The target is a FabA-like domain protein from Desulfovibrio.

Target sequence: MMPPLEAVLRFPGHASLLADHFPGAPRVPGSCLLEAMRRAVEEAFPSRRVCAVRRARFRHFVLPDSDLLCRMEPGDRGDALPSEVRCRLLHGDACLAEAVFSLE

Starting nanobody sequence: DVQLVESGGGLVQPGGSLRLSCAASGFTSSIKAMGWFRQAPGKEREFIGAIVFFSGIDFYAVSEKGRFTISRDNSKNTLYLQMNSLRPEDTAVYYCAAGNKHVISPSAYNYWGQGTLVTVSS

A model of the two together, with the target as the first chain:
Amino acid sequence: MMPPLEAVLRFPGHASLLADHFPGAPRVPGSCLLEAMRRAVEEAFPSRRVCAVRRARFRHFVLPDSDLLCRMEPGDRGDALPSEVRCRLLHGDACLAEAVFSLE
Amino acid sequence: DVQLVESGGGLVQPGGSLRLSCAASGFTSSIKAMGWFRQAPGKEREFIGAIVFFSGIDFYAVSEKGRFTISRDNSKNTLYLQMNSLRPEDTAVYYCAAGNKHVISPSAYNYWGQGTLVTVSS
Repeated sequence: MMPPLEAVLRFPGHASLLADHFPGAPRVPGSCLLEAMRRAVEEAFPSRRVCAVRRARFRHFVLPDSDLLCRMEPGDRGDALPSEVRCRLLHGDACLAEAVFSLE
Repeated sequence: DVQLVESGGGLVQPGGSLRLSCAASGFTSSIKAMGWFRQAPGKEREFIGAIVFFSGIDFYAVSEKGRFTISRDNSKNTLYLQMNSLRPEDTAVYYCAAGNKHVISPSAYNYWGQGTLVTVSS
């Protein structure tokens, strides 16, 4: 069983995407959160690619310029490289988003 | 001729801090990551954290959240481990490693330092 990992992710507040989507109350779009989690998974397991998103849930708005933790929990099918990774995007004790990725 | 040399270990009181250094030389382009592991007597080597080159993403074992920080000085080819709020259970030999596979398995790392002892005790 592979142990869980955390990756530190940041979303700069000056990005033009944020300014265009939510003027006056900037928030990181869910698609940006999902892409960042996917990239962290592929960086942790560079011989693999994400081929599917099985579940995605966005529980809270994410403010820009926050340091967020992406906790990656690889599947426990033997000791081989994982075929599935569950991610939770955390700020302090709060889970802001989660996704399950399939790998090939 | 990849070589990794750790330094900065020693005796520290509980609640204290230490900064470990890992001087690296002889890297090839195939090296993708550097990481820190530790091994307490009678235990397996335990992953602490790693930096993946070119992405700059820092990866940490969940148990070390918030107390340890990894950084790298690219100009000196040096990896650092800043350890804060040290506890007696952090007593171990700390190893620097470099490799080209995924970041958490010791088998993913091809090159290892000699280790530096950290003792946390009042």

All structures and changes in binding described here are computed predictions, not measurements.

Trial 1, F59W/I104V, is predicted to be damaging relative to the starting design. In the binder's CDR2, F59 lies against target A7, E43, A44 and M72, while I104 in CDR3 meets target M2 and L5. The variant cannot be placed reliably. Tryptophan may be too bulky, or valine too short, but the two effects cannot be separated. The starting sequence remains the working design.

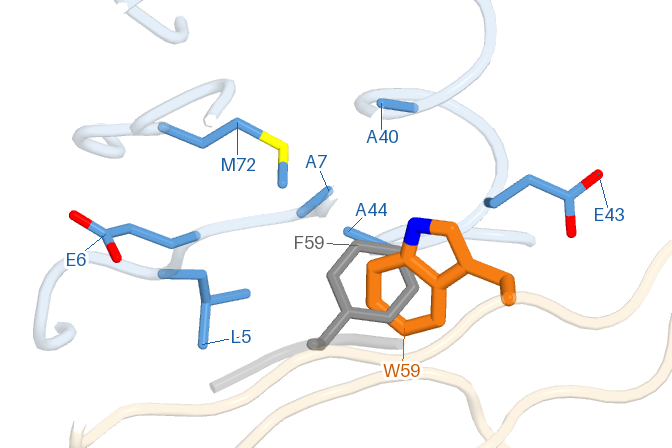
F59W is overlaid on the earlier pose near target A7, E43, A44 and M72, with the old side chain gray, the new one orange and target residues blue. Only one of the repeated predictions is pictured each time, with dashes for its possible hydrogen bonds; only those that persist from model to model count as bonds in the text.

Trial 2, H102I, is computed to be unfavorable and is dropped. This CDR3 histidine rests against target F45, and with isoleucine the model finds no dependable binding arrangement. A branched, purely nonpolar side chain may suit this loop position poorly.

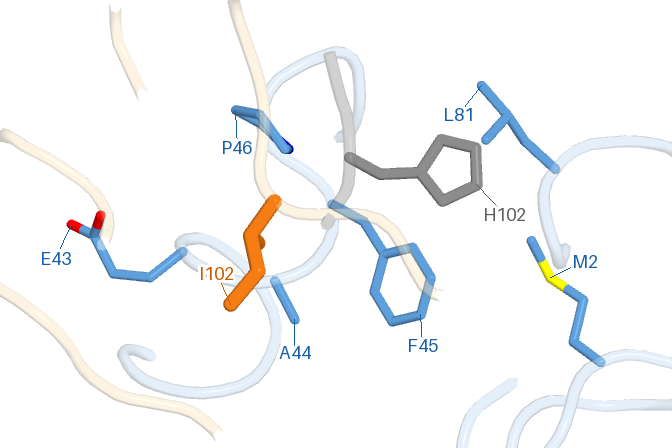
H102I is overlaid on the earlier pose near target A44, F45 and P46.

Trial 3, D58G, is expected to help and joins the working design. With either residue, the CDR2 backbone here hydrogen-bonds to the backbone of V8 in a target strand, so the bond needs no side chain. Next door, binder F59 gains a contact with target A40. Glycine's flexibility, or the removal of a negative charge, may let the loop settle more closely.

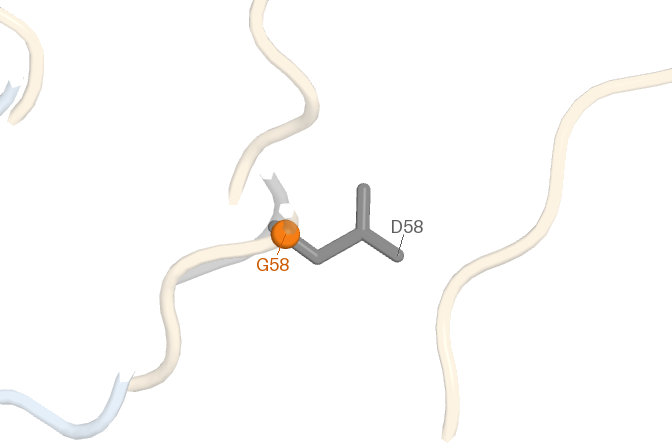
D58G is shown with no target residue near enough to draw.

Trial 4, V103W, makes the nanobody less likely to bind, by the model, and is set aside. The CDR3 valine touches A44 on the target helix, whereas the tryptophan variant has no trustworthy placement. A broad, rigid ring may be hard to fit at the end of this helix.

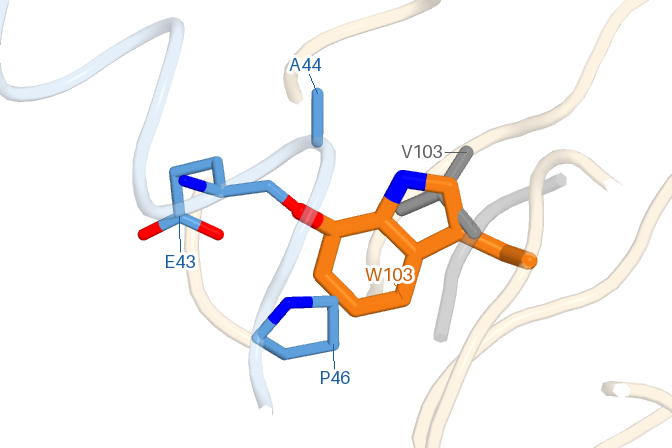
V103W is shown with target E43, A44 and P46.

Trial 5, S55Q/H102V, is predicted to be strongly damaging, and neither edit is kept. Binder S55 in CDR2 hydrogen-bonds to target E43, and binder H102 contacts target F45; how the variant sits is uncertain. Glutamine may be too long to reproduce serine's bond, and valine is branched like the isoleucine tried at 102. Either or both could be responsible.

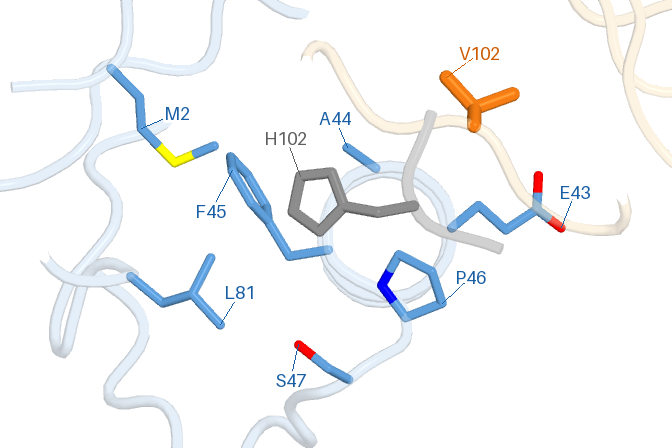
H102V is overlaid on the earlier pose near target F45, P46 and S47.

Trial 6, V52Y, is expected to hurt greatly and is discarded. This CDR2 valine only grazes target E43, and the tyrosine variant yields no reliable complex. A light contact need not mean spare room: the ring may crowd the target helix or the binder's own loops.

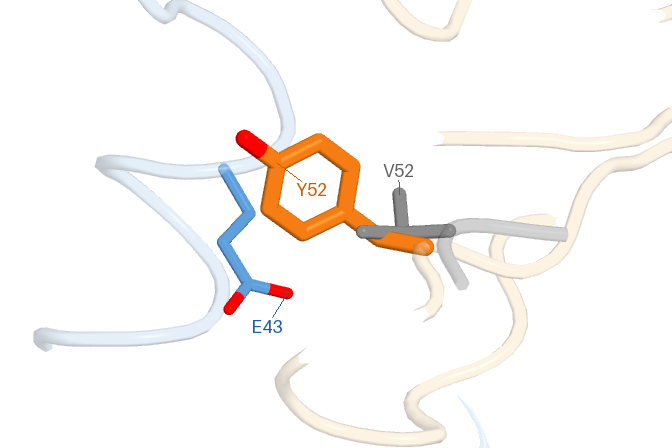
V52Y is shown beside target E43.

Trial 7, S55F, is computed to be highly unfavorable, so serine stays. Phenylalanine has no hydroxyl to offer target E43, and the model cannot position the variant with confidence. The likely cost is trading a small hydrogen-bond donor for a large nonpolar ring beside a carboxylate.

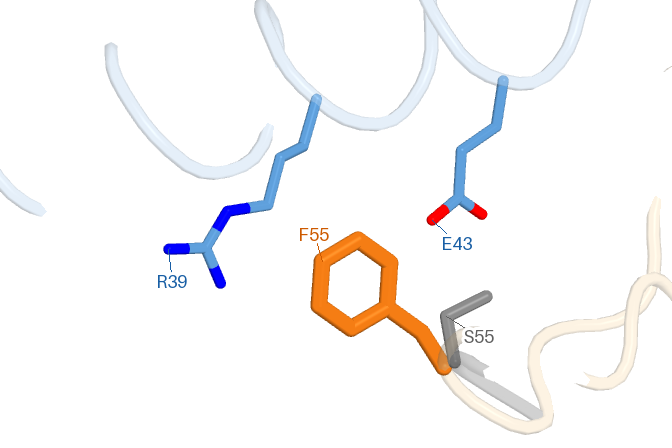
S55F is overlaid on the earlier pose near target R39 and E43.

Trial 8, V103K, is predicted to be highly advantageous and enters the working design. Where valine touched target A44, lysine hydrogen-bonds to the backbone of target E42. Carbonyls at the C-terminal end of a helix often lack partners, so a long, positively charged donor plausibly suits this site.

Other contacts shift too. Binder I57 now reaches target R39 and A40, and binder I104 leaves target L5 and forms a backbone-to-backbone hydrogen bond with target E43. The benefit may come partly from this closer engagement of the helix.

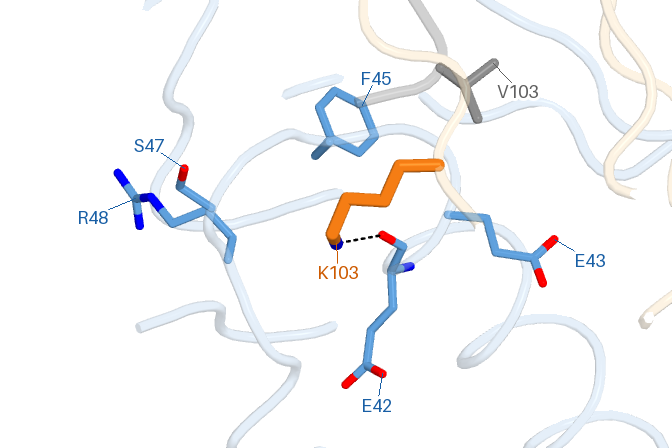
V103K is shown near target E42, E43, F45 and S47, with the old binder overlaid on the new pose.

Trial 9, F59N, leaves the nanobody far less likely to bind, by the model, and is rejected. Binder F59 by now spans target A7, A40, E43, A44 and M72, a largely nonpolar patch where helix meets strands. The variant has no clear binding geometry. Asparagine is probably too small and polar to cover that surface.

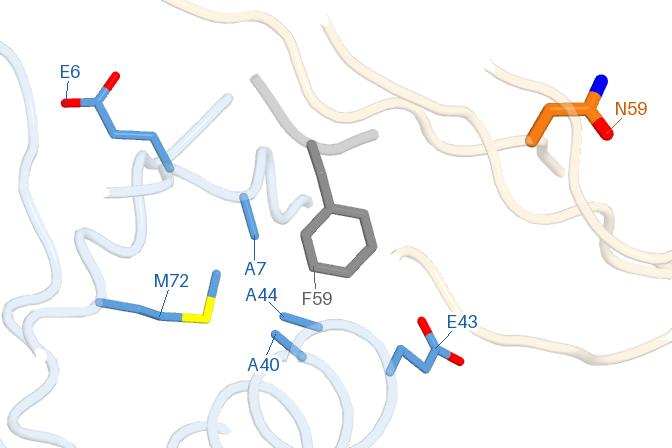
F59N is overlaid on the earlier pose among target A7, A40, A44 and M72.

Trial 10, S105I/P106A, is computed to be strongly unfavorable and is not carried forward. In CDR3, S105 touches target P46 and P106 touches target M2. Isoleucine keeps the P46 contact and adds M2, and binder K103 also reaches P46, but alanine has no consistent partner. The added contacts do not explain the result. Losing proline's packing and rigidity might, although that edit is not tested alone.

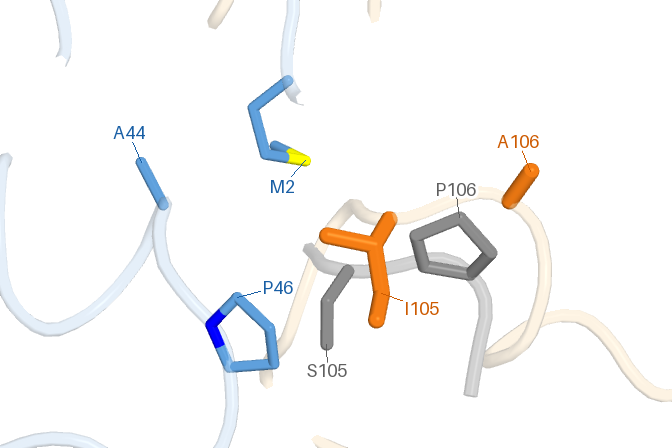
S105I/P106A is shown with target M2, A44 and P46.

Trial 11, F59D, is expected to hurt severely, and F59 is retained. The edit removes the ring lying against target A7, A40, A44 and M72, and no convincing complex emerges. Aspartate presumably shares asparagine's shortcomings, while also bringing a negative charge near target E43.

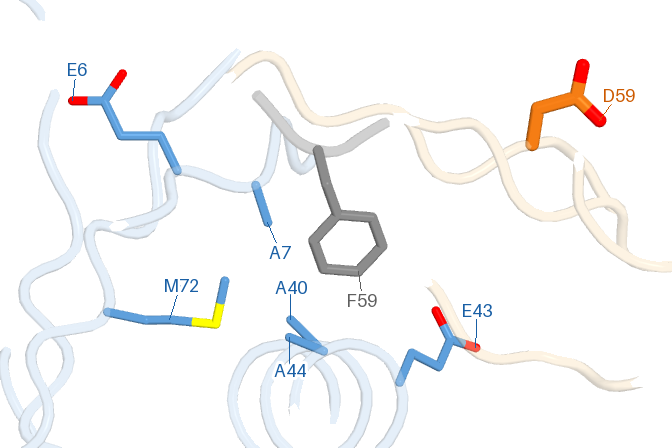
F59D is overlaid on the earlier pose among target A7, A40, E43 and M72.

Trial 12, I104K, is predicted to be very damaging and is dropped. Binder I104 sits against target A44 and bonds through its backbone to target E43; the variant's placement is unresolved. Lysine has the same backbone groups, so the trouble probably lies in putting a flexible, charged side chain where a nonpolar one supports the loop.

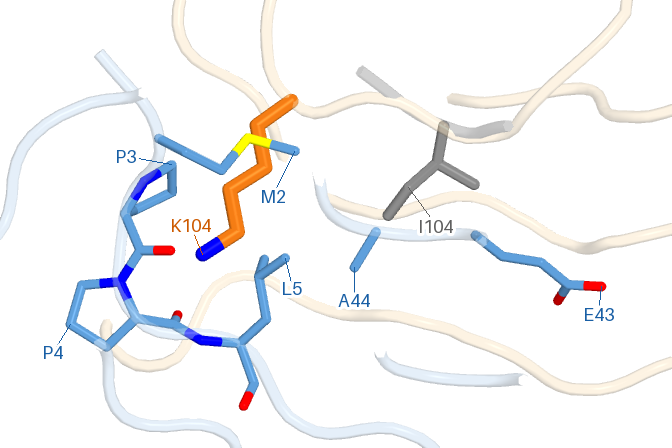
I104K is overlaid on the earlier pose near target M2, L5, E43 and A44.

Trial 13, I57Y, makes binding much less likely, by the model, so isoleucine stays. This CDR2 residue fits between target strand residues A7 and L9 and helix residues R39 and A40. With tyrosine, no contacts can be assigned reliably. Its longer ring and polar tip may not fit that groove.

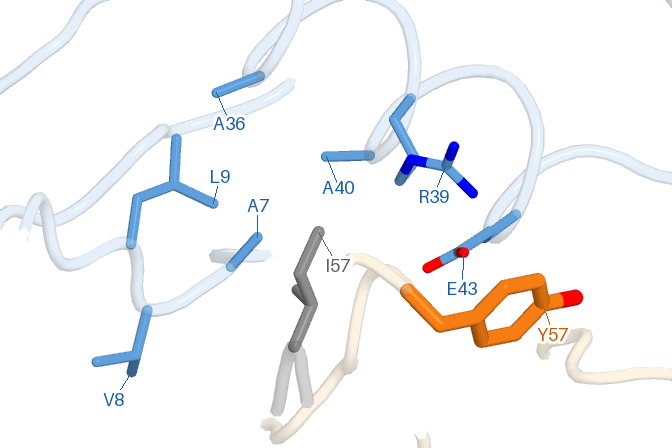
I57Y is overlaid on the earlier pose among target A7, L9, R39 and A40.

Trial 14, H102D/S105F, is computed to be favorable, and both edits join the working design. Binder position 102 only brushes target E43, both before and after. Phenylalanine at 105 keeps serine's contact with target P46 and adds target F45. Elsewhere, framework F47 of the binder gains target P3, and binder K103 hydrogen-bonds to the backbone of target S47. Better coverage of the nonpolar target loop is a plausible reason, but neither edit can be credited alone.

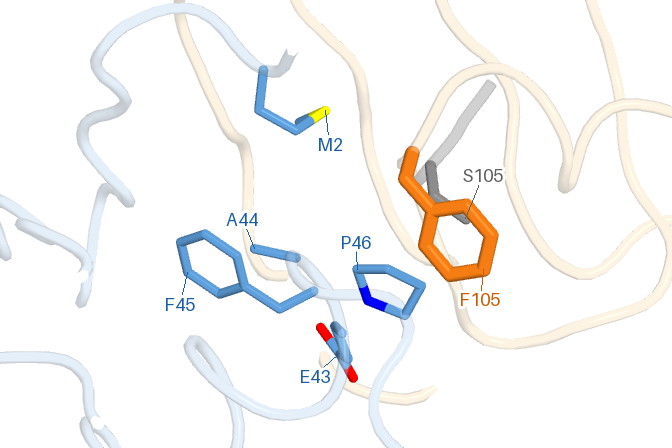
S105F is shown with target M2, A44, F45 and P46.

Trial 15, F54I, is predicted to be tolerated, with essentially no change, and the working design keeps F54. This CDR2 ring lightly touches target R39, while isoleucine makes no lasting target contact. Binder K103 gains a hydrogen bond to the backbone of target F45, without evident benefit. Position 54 appears to be peripheral.

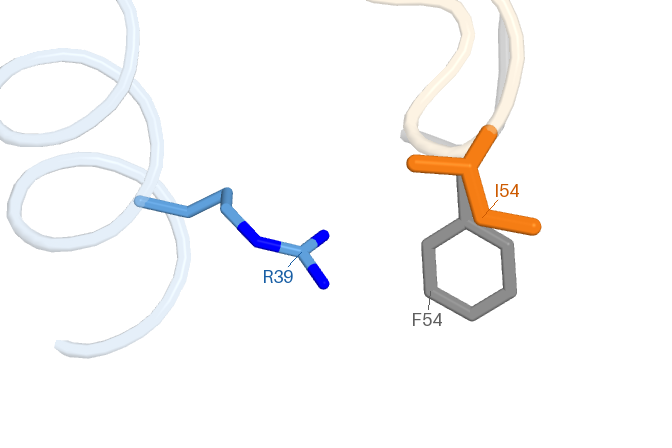
F54I is shown beside target R39.

Trial 16, S55W/F105W, is expected to hurt badly and is not kept. Binder S55 hydrogen-bonds to target E43, and binder F105 covers target F45 and P46; the variant cannot be confidently placed. Bulk at 55 is a likely cause, given S55F, so the effect of tryptophan at 105 remains unknown.

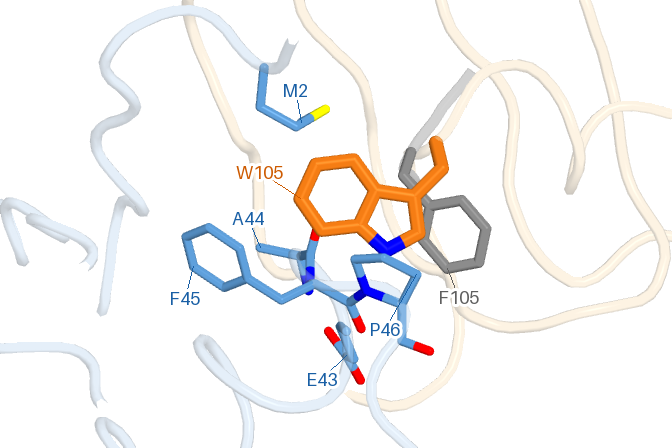
F105W is overlaid on the earlier pose near target M2, F45 and P46.

The best design overall carries D58G/H102D/V103K/S105F and is far more likely to bind than the start, by the model, with a confidently predicted interface.

Final sequence: DVQLVESGGGLVQPGGSLRLSCAASGFTSSIKAMGWFRQAPGKEREFIGAIVFFSGIGFYAVSEKGRFTISRDNSKNTLYLQMNSLRPEDTAVYYCAAGNKDKIFPSAYNYWGQGTLVTVSS

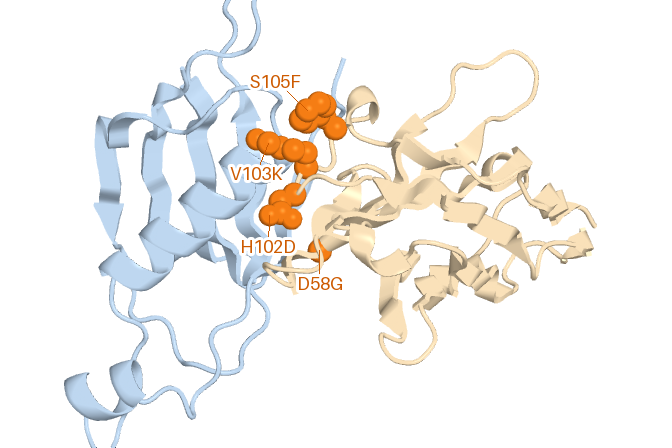
The whole final complex is shown with the target pale blue, the binder pale orange and side chains that differ from the start as orange spheres.

Against this target, the predictions favor a binder that pairs with the strand and grips the adjacent helix. Binder G58, Y60 and V62 make backbone hydrogen bonds to target V8, E6 and P4, respectively, with glycine preferred over aspartate at 58. In CDR2, isoleucine at 57 and phenylalanine at 59 cover the largely nonpolar surface between strand and helix, and a small hydrogen-bond donor at 55 meets target E43.

In CDR3, the predictions favor lysine at 103 to reach the target backbone around the helix end, and a nonpolar residue at 104 against target A44. They also favor F105 over target F45 and P46, in combination with D102, and keeping P106 beside target M2. They argue against large aromatic rings at binder positions 52, 55, 57 and 103, small polar or acidic residues at 59, isoleucine at 102 and lysine at 104.